# Reading an antibody interface: an Fv against a Weissella phosphoesterase

The target is a phosphoesterase from Weissella, possibly a single domain of it: MDYLIISDAHGDRQILVDVVDHYRGKVKAMFYNGDSELSRSDELFNDLMPVIGNMDTDPMFPDDRDYADDNFTLYQTHGHLVHTEVSLNQLREVASAKGVDVVTSGHTHVLGAEEIDGRLFINPGSIALPKGQYAYLGGTYAILTVEPTQFIVQFYTRDMQPVDGLRFTFKR

The starting binder is an antibody Fv with VH and VL chains: VH: EVQLVESGGGLVQPGGSLRLSCAASEIIFDDDIMRWVRQAPGKGLEWVSDIFVPGYTLYADSVKGRFSISRDNSKNTMYLQMSDLRAEDTAVYYCARVNVEPSEYIDVWGQGTTVTVSS VL: DIQMTQSPASLSASVGDRVTISCQASQDIGGWLNWYQHKPGRAPKLLIFDADKLQTGVPSRFSGSGSGTHFTLTISSLQPEDIATYYCLQDVGSSTTFGGGTKVEIK

Predicted structure:
């Protein structure tokens, strides 16, 4: 089962429209990890499941989200409230207390997927303002594939093409 | 303490070529973005080029197609190959290390090497 | 490319004065703006990163603020050693752009 993870559009509404239109009906859920700088009432958020980022001004965005379905459990946050710009330590503590399979964040604009304490941590990077070693890609998002025995994370560019060498498999 | 030392600057005629080197005192090229920044006489700082750990490169529009950034991790050295040099390329050239995690900024600068493009 | 417009281009102030320098981005860059101090004959020096975070070893009279497209660097009480040119820098996405610089002098 596939899930969209996307973050940090910083006012680039059109890329969010394009991604949502492409994936509608193809993924079970679409996680938006904050800093859209849009209104919570925007129709995009009928498809995207948002959390508040540090640049968002609409207080109606939730601080975080607990998600569960028949396939897995997930904790969603932007990261600024748990200071991911400093380290993952606070986010690891929250995730441990919740007992979730997957943790998603944004905020740093640096893409990554790694297993910590038996949990998968995913940052899709920024779709608009990427930072770090993969900033040359010009913006990214991730597709999480959840299977009974494994998680697969594939990063994509703004043109919705998979990035060679950014496909990661984690045993459950 | 990481130190960066540029070399290879000098006087060159218009249309000529020059290769700058940036040697690091410690092994850093496996983990960091490396950058060239220049300052023309009487002008501000100008970004020239970046090289990323996977090996991808970015260039300012003013130098695209004429300059090439590269690195040799076994020598802990970064290079800037400059071709088709013009008078406006006259500048002090700085190499720099870009810290990425947890925050992104230039944390180490070299002392600079001077390139003069003149007849 | 993202254009960075820095103002003023130069200023002259007395020791002890409050100095404010602004930087405007041509598009939203979030909080990803850094400030550098550059004295002639020396390498540039990081002052502020991520808009408002003070680098270790930088005097507390320096502060930064702003987000989105408008950013400021403030020197709360100008000192003689603060004579320099100050640059903002953004390096998000596939571009990296300095502002034009602000030359600060003592009256």
């Amino acid at each position: 089962m596939d899930y969209l993870i996307i973050s940090d559009a910083h006012g680039d509404r059109q890329i969010l429209v394009d991604v949502v239109d492409h994936y509608r009906g193809k993924v079970k859920a679409m996680f938006y990890n904050g800093d859209s700088e849009l209104s919570r009432s925007d129709e995009l958020f009928n498809d995207l499941m948002p959390v508040i980022g540090n640049m968002d001004t609409d207080p109606m965005f939730p601080d975080d989200r607990d998600y569960a379905d028949d396939n897995f459990t997930l904790y969603q946050t932007h990261g600024h409230l748990v200071h991911t710009e400093v380290s993952l330590n606070q986010l690891r503590e929250v995730a441990s207390a919740k007992g979730v399979d997957v943790v998603t964040s944004g905020h740093t604009h640096v893409l990554g997927a790694e297993e910590i304490d038996g949990r998968l941590f995913i940052n899709p990077g920024s779709i608009a303002l990427p930072k770090g070693q993969y900033a040359y890609l010009g913006g990214t998002y991730a597709i999480l594939t959840v299977e009974p025995t494994q998680f697969i994370v594939q990063f994509y560019t703004r043109d919705m093409q998979p990035v060679d060498g950014l496909r990661f498999t984690f045993k459950r | 303490e990481v130190q960066l030392v540029e070399s290879g600057g000098g006087l060159v005629q218009p249309g000529g070529s020059l290769r700058l080197s940036c040697a690091a005192s410690e092994i850093i090229f496996d983990d960091d973005i490396m950058r060239w920044v220049r300052q023309a006489p009487g002008k501000g700082l100008e970004w020239v080029s970046d090289i990323f750990v996977p090996g991808y490169t970015l260039y300012a529009d003013s130098v695209k197609g004429r300059f090439s950034i590269s690195r040799d991790n076994s020598k802990n050295t970064m290079y800037l190959q400059m071709s088709d040099l013009r008078a406006e390329d006259t500048a002090v050239y700085y190499c720099a290390r870009v810290n990425v995690e947890p925050s992104e900024y230039i944390d180490v600068w070299g002392q600079g090497t001077t390139v003069t493009v003149s007849s | 490319d993202i254009q960075m417009t820095q103002s003023p281009a130069s200023l002259s102030a007395s020791v002890g004065d409050r100095v404010t320098i602004s930087c405007q981005a041509s598009q939203d860059i979030g909080g990803w703006l850094n400030w550098y101090q550059h004295k002639p004959g020396r390498a540039p020096k990081l002052l502020i990163f991520d808009a408002d975070k003070l680098q270790t070893g930088v005097p507390s009279r320096f502060s930064g603020s702003g987000s989105g497209t408008h950013f400021t660097l403030t020197i709360s009480s100008l000192q003689p050693e603060d004579i320099a040119t100050y640059y903002c820098l953004q390096d998000v996405g596939s571009s990296t752009t300095f502002g034009g610089g602000t030359k600060v002098e003592i009256k």

The site is mostly loops, including target H10, E37, M55, H107 to H109 and L129 to Y134, with A135 and Y136 in a helix. Numbering runs sequentially along each chain and follows no antibody scheme.

All structures and binding outcomes here are computed; none is measured. Each candidate is made from, and compared with, the best design so far, called the parent. The first parent cannot be placed on the target with confidence.

## 1. VH D31G, VH E104W and VL D28F

Consider VH D31G, VH E104W and VL D28F, which together worsen predicted binding. They remove acidic side chains from CDR-H1, CDR-H3 and CDR-L1, substituting a flexible glycine and two large aromatics. The binding mode remains uncertain, and no single replacement can be blamed. The parent stays.

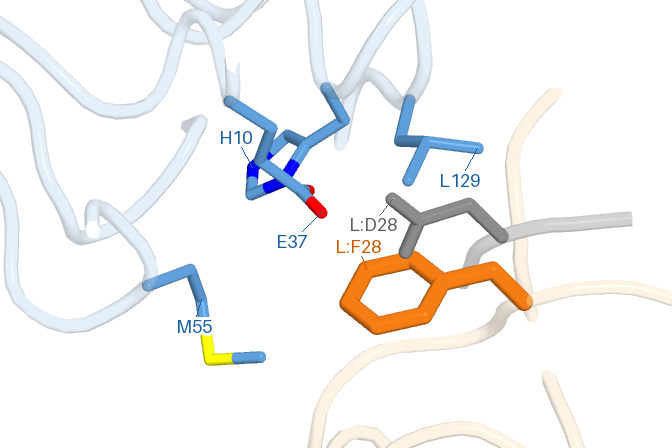
VL D28F is shown with target H10, E37, M55 and L129; in the close-ups, the old side chain is gray, the new one orange and target residues blue. The close-ups each come from a single predicted structure, whose polar contacts are dashed; a bond that most other predictions lack is treated as absent in the text.

## 2. VH P102K

Following VH P102K, the binder is predicted to bind more weakly. Proline restricts the CDR-H3 backbone, whereas lysine frees it and adds a positive charge. A looser loop might be costly, but there are no reliable contacts to test that idea. P102 is kept.

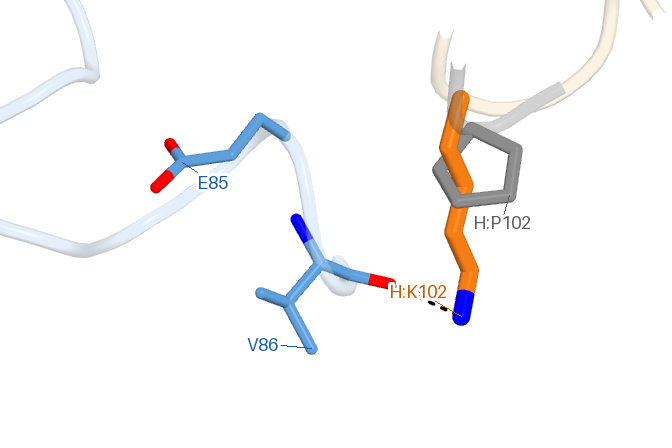
VH P102K is shown with target E85 and V86.

## 3. VH F52Y

The VH F52Y variant is set against the parent, and its predicted binding is inferior. This CDR-H2 replacement keeps the ring and adds a hydroxyl, which generally needs water or a hydrogen-bond partner. Neither design docks convincingly, so the cause is unresolved. F52 remains.

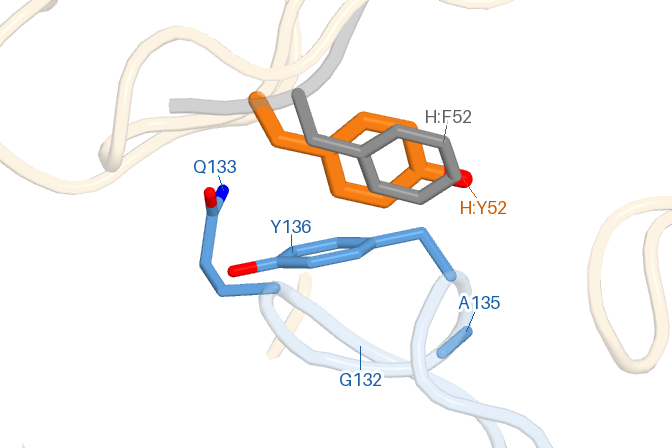
VH F52Y is shown with target G132, Q133, A135 and Y136.

## 4. VH I33T

VH I33T, when placed in the parent, shifts predicted binding unfavorably. Threonine keeps isoleucine's branched shape in CDR-H1 but is smaller and more polar. The placement is again too doubtful to explain the loss, and the replacement is dropped.

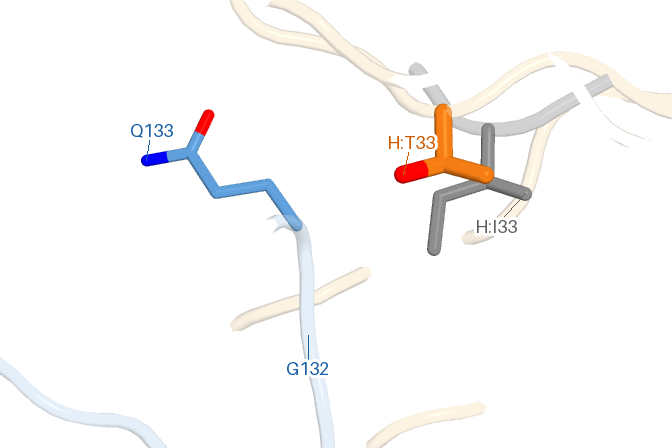
VH I33T is shown with target G132 and Q133.

## 5. VL G31D

Here is what VL G31D does to the binder: it lowers predicted affinity. Aspartate adds charge to CDR-L1 and narrows the backbone conformations open to glycine. With the interface still undefined, either effect could matter. G31 stays.

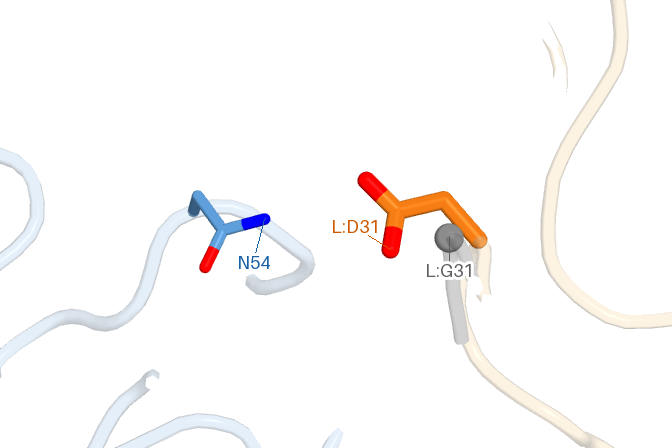
VL G31D is shown with target N54.

## 6. VH F52H, VH Y56S and VL G93A

Consider VH F52H, VH Y56S and VL G93A, which as a set weaken modelled binding. CDR-H2 trades two large rings for smaller polar side chains, while CDR-L3 gains a methyl group. No dependable binding mode emerges to separate their effects, and all three are discarded.

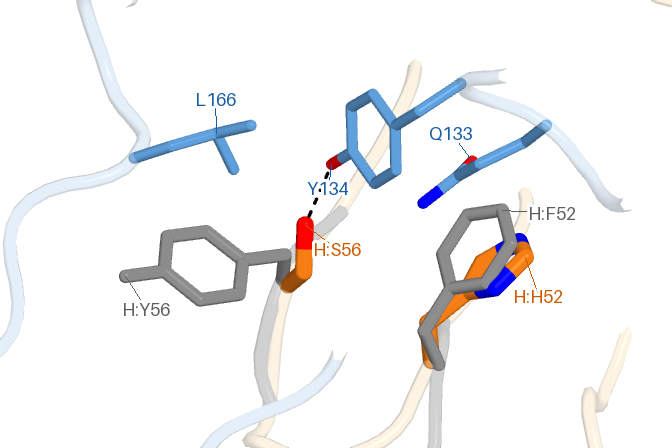
VH F52H and Y56S are shown with target Q133, Y134 and L166, with the old binder laid onto the new pose.

## 7. VH Y56V, VH L58M and VL W32R

Following VH Y56V, VH L58M and VL W32R, the binder is expected to bind more weakly. CDR-H2 loses a ring and swaps leucine for a more flexible chain, and CDR-L1 exchanges an indole for a positive charge. The pose is still unsettled, so contacts offer no explanation. The starting design remains the parent.

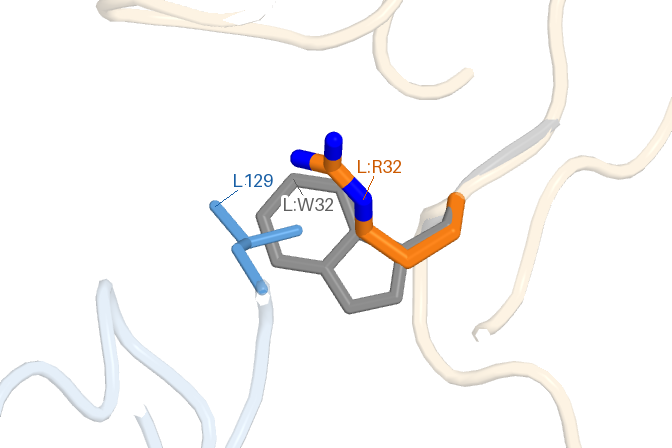
VL W32R is shown with target L129, with the old binder laid onto the new pose.

## 8. VH E104D

The VH E104D variant is set against the parent, and its predicted binding is superior. A well-defined pose now appears, in which D104 of CDR-H3 rests against target K131 and hydrogen-bonds to the backbone of target G132.

Aspartate has glutamate's charge but is one methylene shorter. The gain therefore probably reflects geometry: the shorter, less flexible side chain may hold its carboxylate at a suitable distance from the target backbone. This candidate becomes the parent.

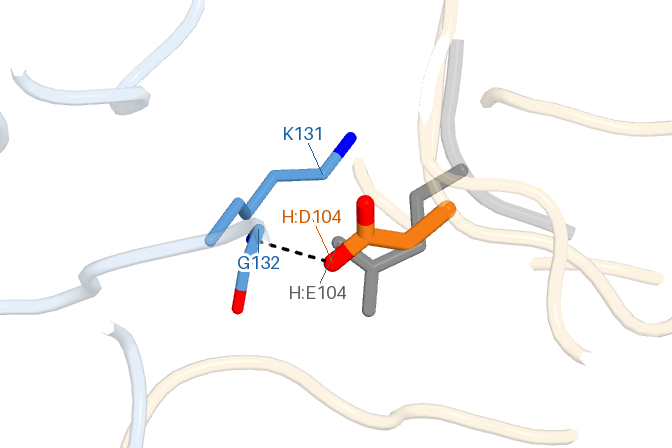
VH E104D is shown with target K131 and G132.

## 9. VL G30A

VL G30A, when placed in the parent, shifts predicted binding favorably. In CDR-L1, G30 only grazes target H10, M55 and L129, whereas A30 sits against H10. Nearby, VL D28 also gains contact with H10, while VL W32 loses its packing with target T108.

The methyl group plausibly fills a small gap, and it may also steady the loop. A30 is carried forward alongside VH D104.

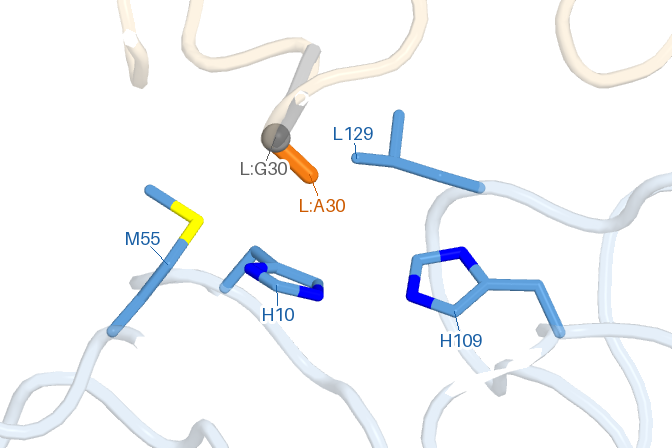
VL G30A is shown with target H10, M55, H109 and L129.

## 10. VH V53P, VH S103T and VL W32Y

Here is what VH V53P, VH S103T and VL W32Y do together: they leave predicted affinity about the same. In CDR-H2, P53 lies against target Q133 as valine does. In CDR-H3, T103 preserves serine's hydrogen bond to target K131. VL Y32 keeps tryptophan's packing with target H109 and K131, but its hydrogen bond goes to the backbone of target H107 instead of to H109.

Each replacement seems to do much the same job as its predecessor, although opposing effects could cancel. The parent is retained.

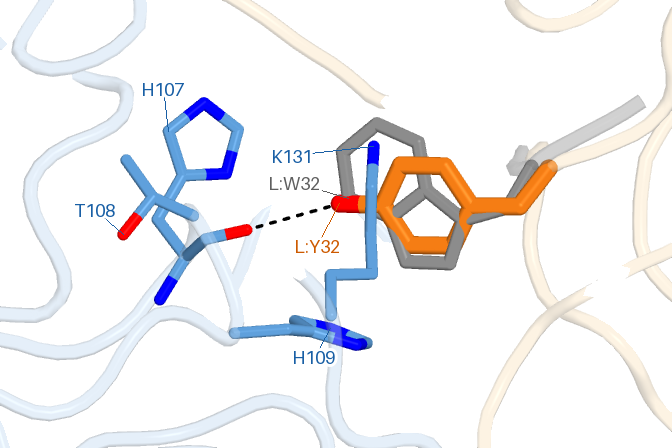
VL W32Y is shown with target H107, T108, H109 and K131.

## 11. VH F52S

Consider VH F52S, which greatly worsens predicted binding. The phenyl ring lies against target Q133 and Y136, but serine scarcely reaches Y136. The losses spread: VH P54 loses contact with target Y136, and VL V92 with target K131.

F52 thus appears to support the wider interface. Tyrosine also fares worse in the starting design, as does the set containing histidine, suggesting a preference for a nonpolar ring here. F52 is kept.

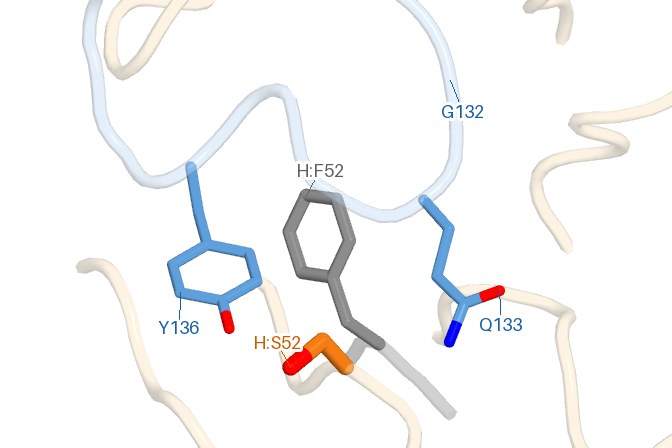
VH F52S is shown with target G132, Q133 and Y136.

## 12. VL V92M

Following VL V92M, the binder is predicted to bind far more weakly. In CDR-L3, V92 nestles against target L129 and K131, while methionine merely brushes target P130. VL D28 also loses contact with target H10.

Both side chains are hydrophobic, so shape is the likely issue: compact valine may fit where a longer chain cannot. The parent stays.

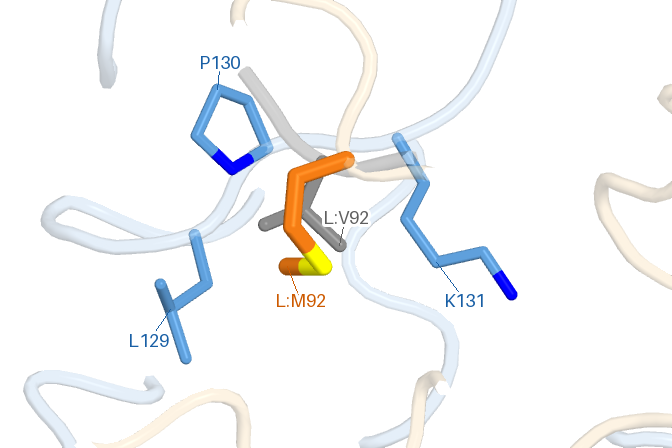
VL V92M is shown with target L129, P130 and K131.

## 13. VH S103I, VL D50Q and VL V92I

The variant with VH S103I, VL D50Q and VL V92I is set against the parent, and its predicted binding is far inferior. It can no longer be positioned reliably.

In the parent, all three positions meet target K131. VH S103 hydrogen-bonds to it, VL D50 in CDR-L2 forms a salt bridge with it, and VL V92 packs against it. The replacements remove the hydroxyl, neutralize the charge and enlarge the valine. Disturbing these partners at once may explain the loss, but their individual shares are unknown. None is kept.

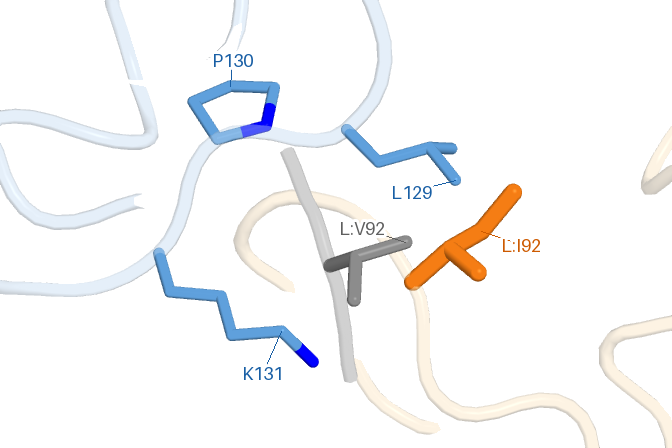
VL V92I is shown with target L129, P130 and K131.

## 14. VH V53P, VH V100I and VL W32Y

VH V53P, VH V100I and VL W32Y, when placed in the parent, shift predicted binding favorably. P53 and Y32 make the same contacts as in candidate 10. In CDR-H3, V100 touches target G132, and the longer I100 reaches Q133 as well. Elsewhere, VH P54 gains contact with target Y134 and VL S94 with target Y136, while the salt bridge from VL D50 to target K131 disappears.

The added packing may outweigh that loss. I100 is a tempting explanation, but this candidate also differs from candidate 10 at VH 103, so its contribution is not isolated. All three replacements are carried forward.

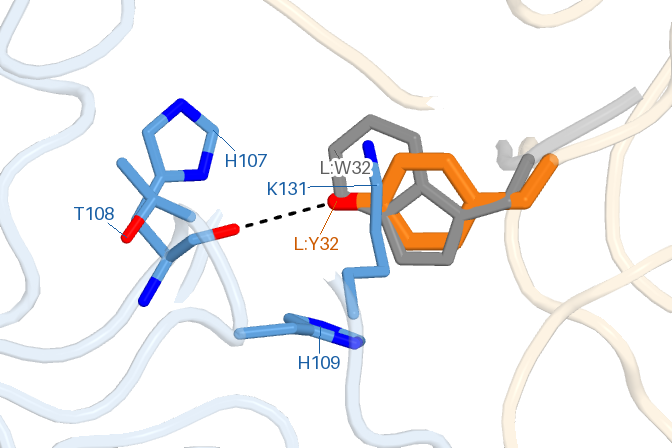
VL W32Y is shown with target H107, T108, H109 and K131.

## The resulting design

Candidate 14 is the best overall, with a confidently modelled interface and far better predicted binding than the start. It carries VH V53P, V100I and E104D, with VL G30A and W32Y.

Its sequences are: VH: EVQLVESGGGLVQPGGSLRLSCAASEIIFDDDIMRWVRQAPGKGLEWVSDIFPPGYTLYADSVKGRFSISRDNSKNTMYLQMSDLRAEDTAVYYCARVNIEPSDYIDVWGQGTTVTVSS VL: DIQMTQSPASLSASVGDRVTISCQASQDIAGYLNWYQHKPGRAPKLLIFDADKLQTGVPSRFSGSGSGTHFTLTISSLQPEDIATYYCLQDVGSSTTFGGGTKVEIK

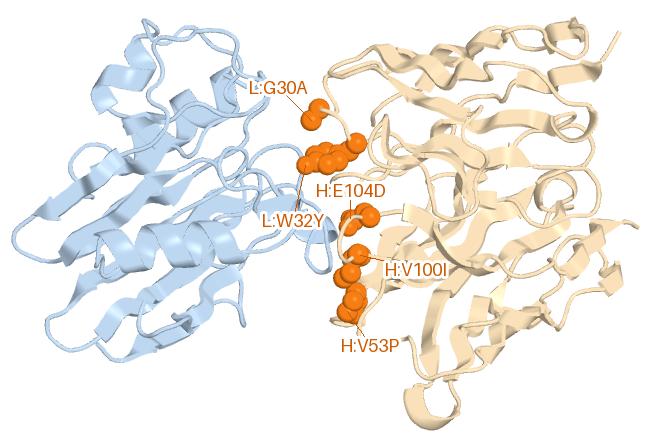
The whole final complex is shown, with the target pale blue, the binder pale orange and side chains that differ from the start as orange spheres.

## What this target wants

The predictions favor close-fitting partners along target L129 to Y136. Around target K131 and G132, they favor a short acid at VH 104, a small hydroxyl-bearing residue at VH 103 and compact valine at VL 92. VL G93 adds a backbone-to-backbone hydrogen bond with target P130. The VL D50 salt bridge appears dispensable, as the best design lacks it.

Target Q133 to Y136 is covered mainly by nonpolar and aromatic side chains. Phenylalanine is favored at VH 52, supported by VH P53, P54, Y56, L58 and I100, and by VL S94. On the histidine side, the models favor alanine at VL 30, against target H10 and M55. They accept a hydrogen-bonding aromatic, tryptophan or tyrosine, at VL 32 beside target H109.

The predictions argue against polar replacements at VH 52, longer side chains at VL 92 and disturbing several partners of target K131 together. One possible strain remains: VL D28 touches target H10 but lies near the like-charged target E37.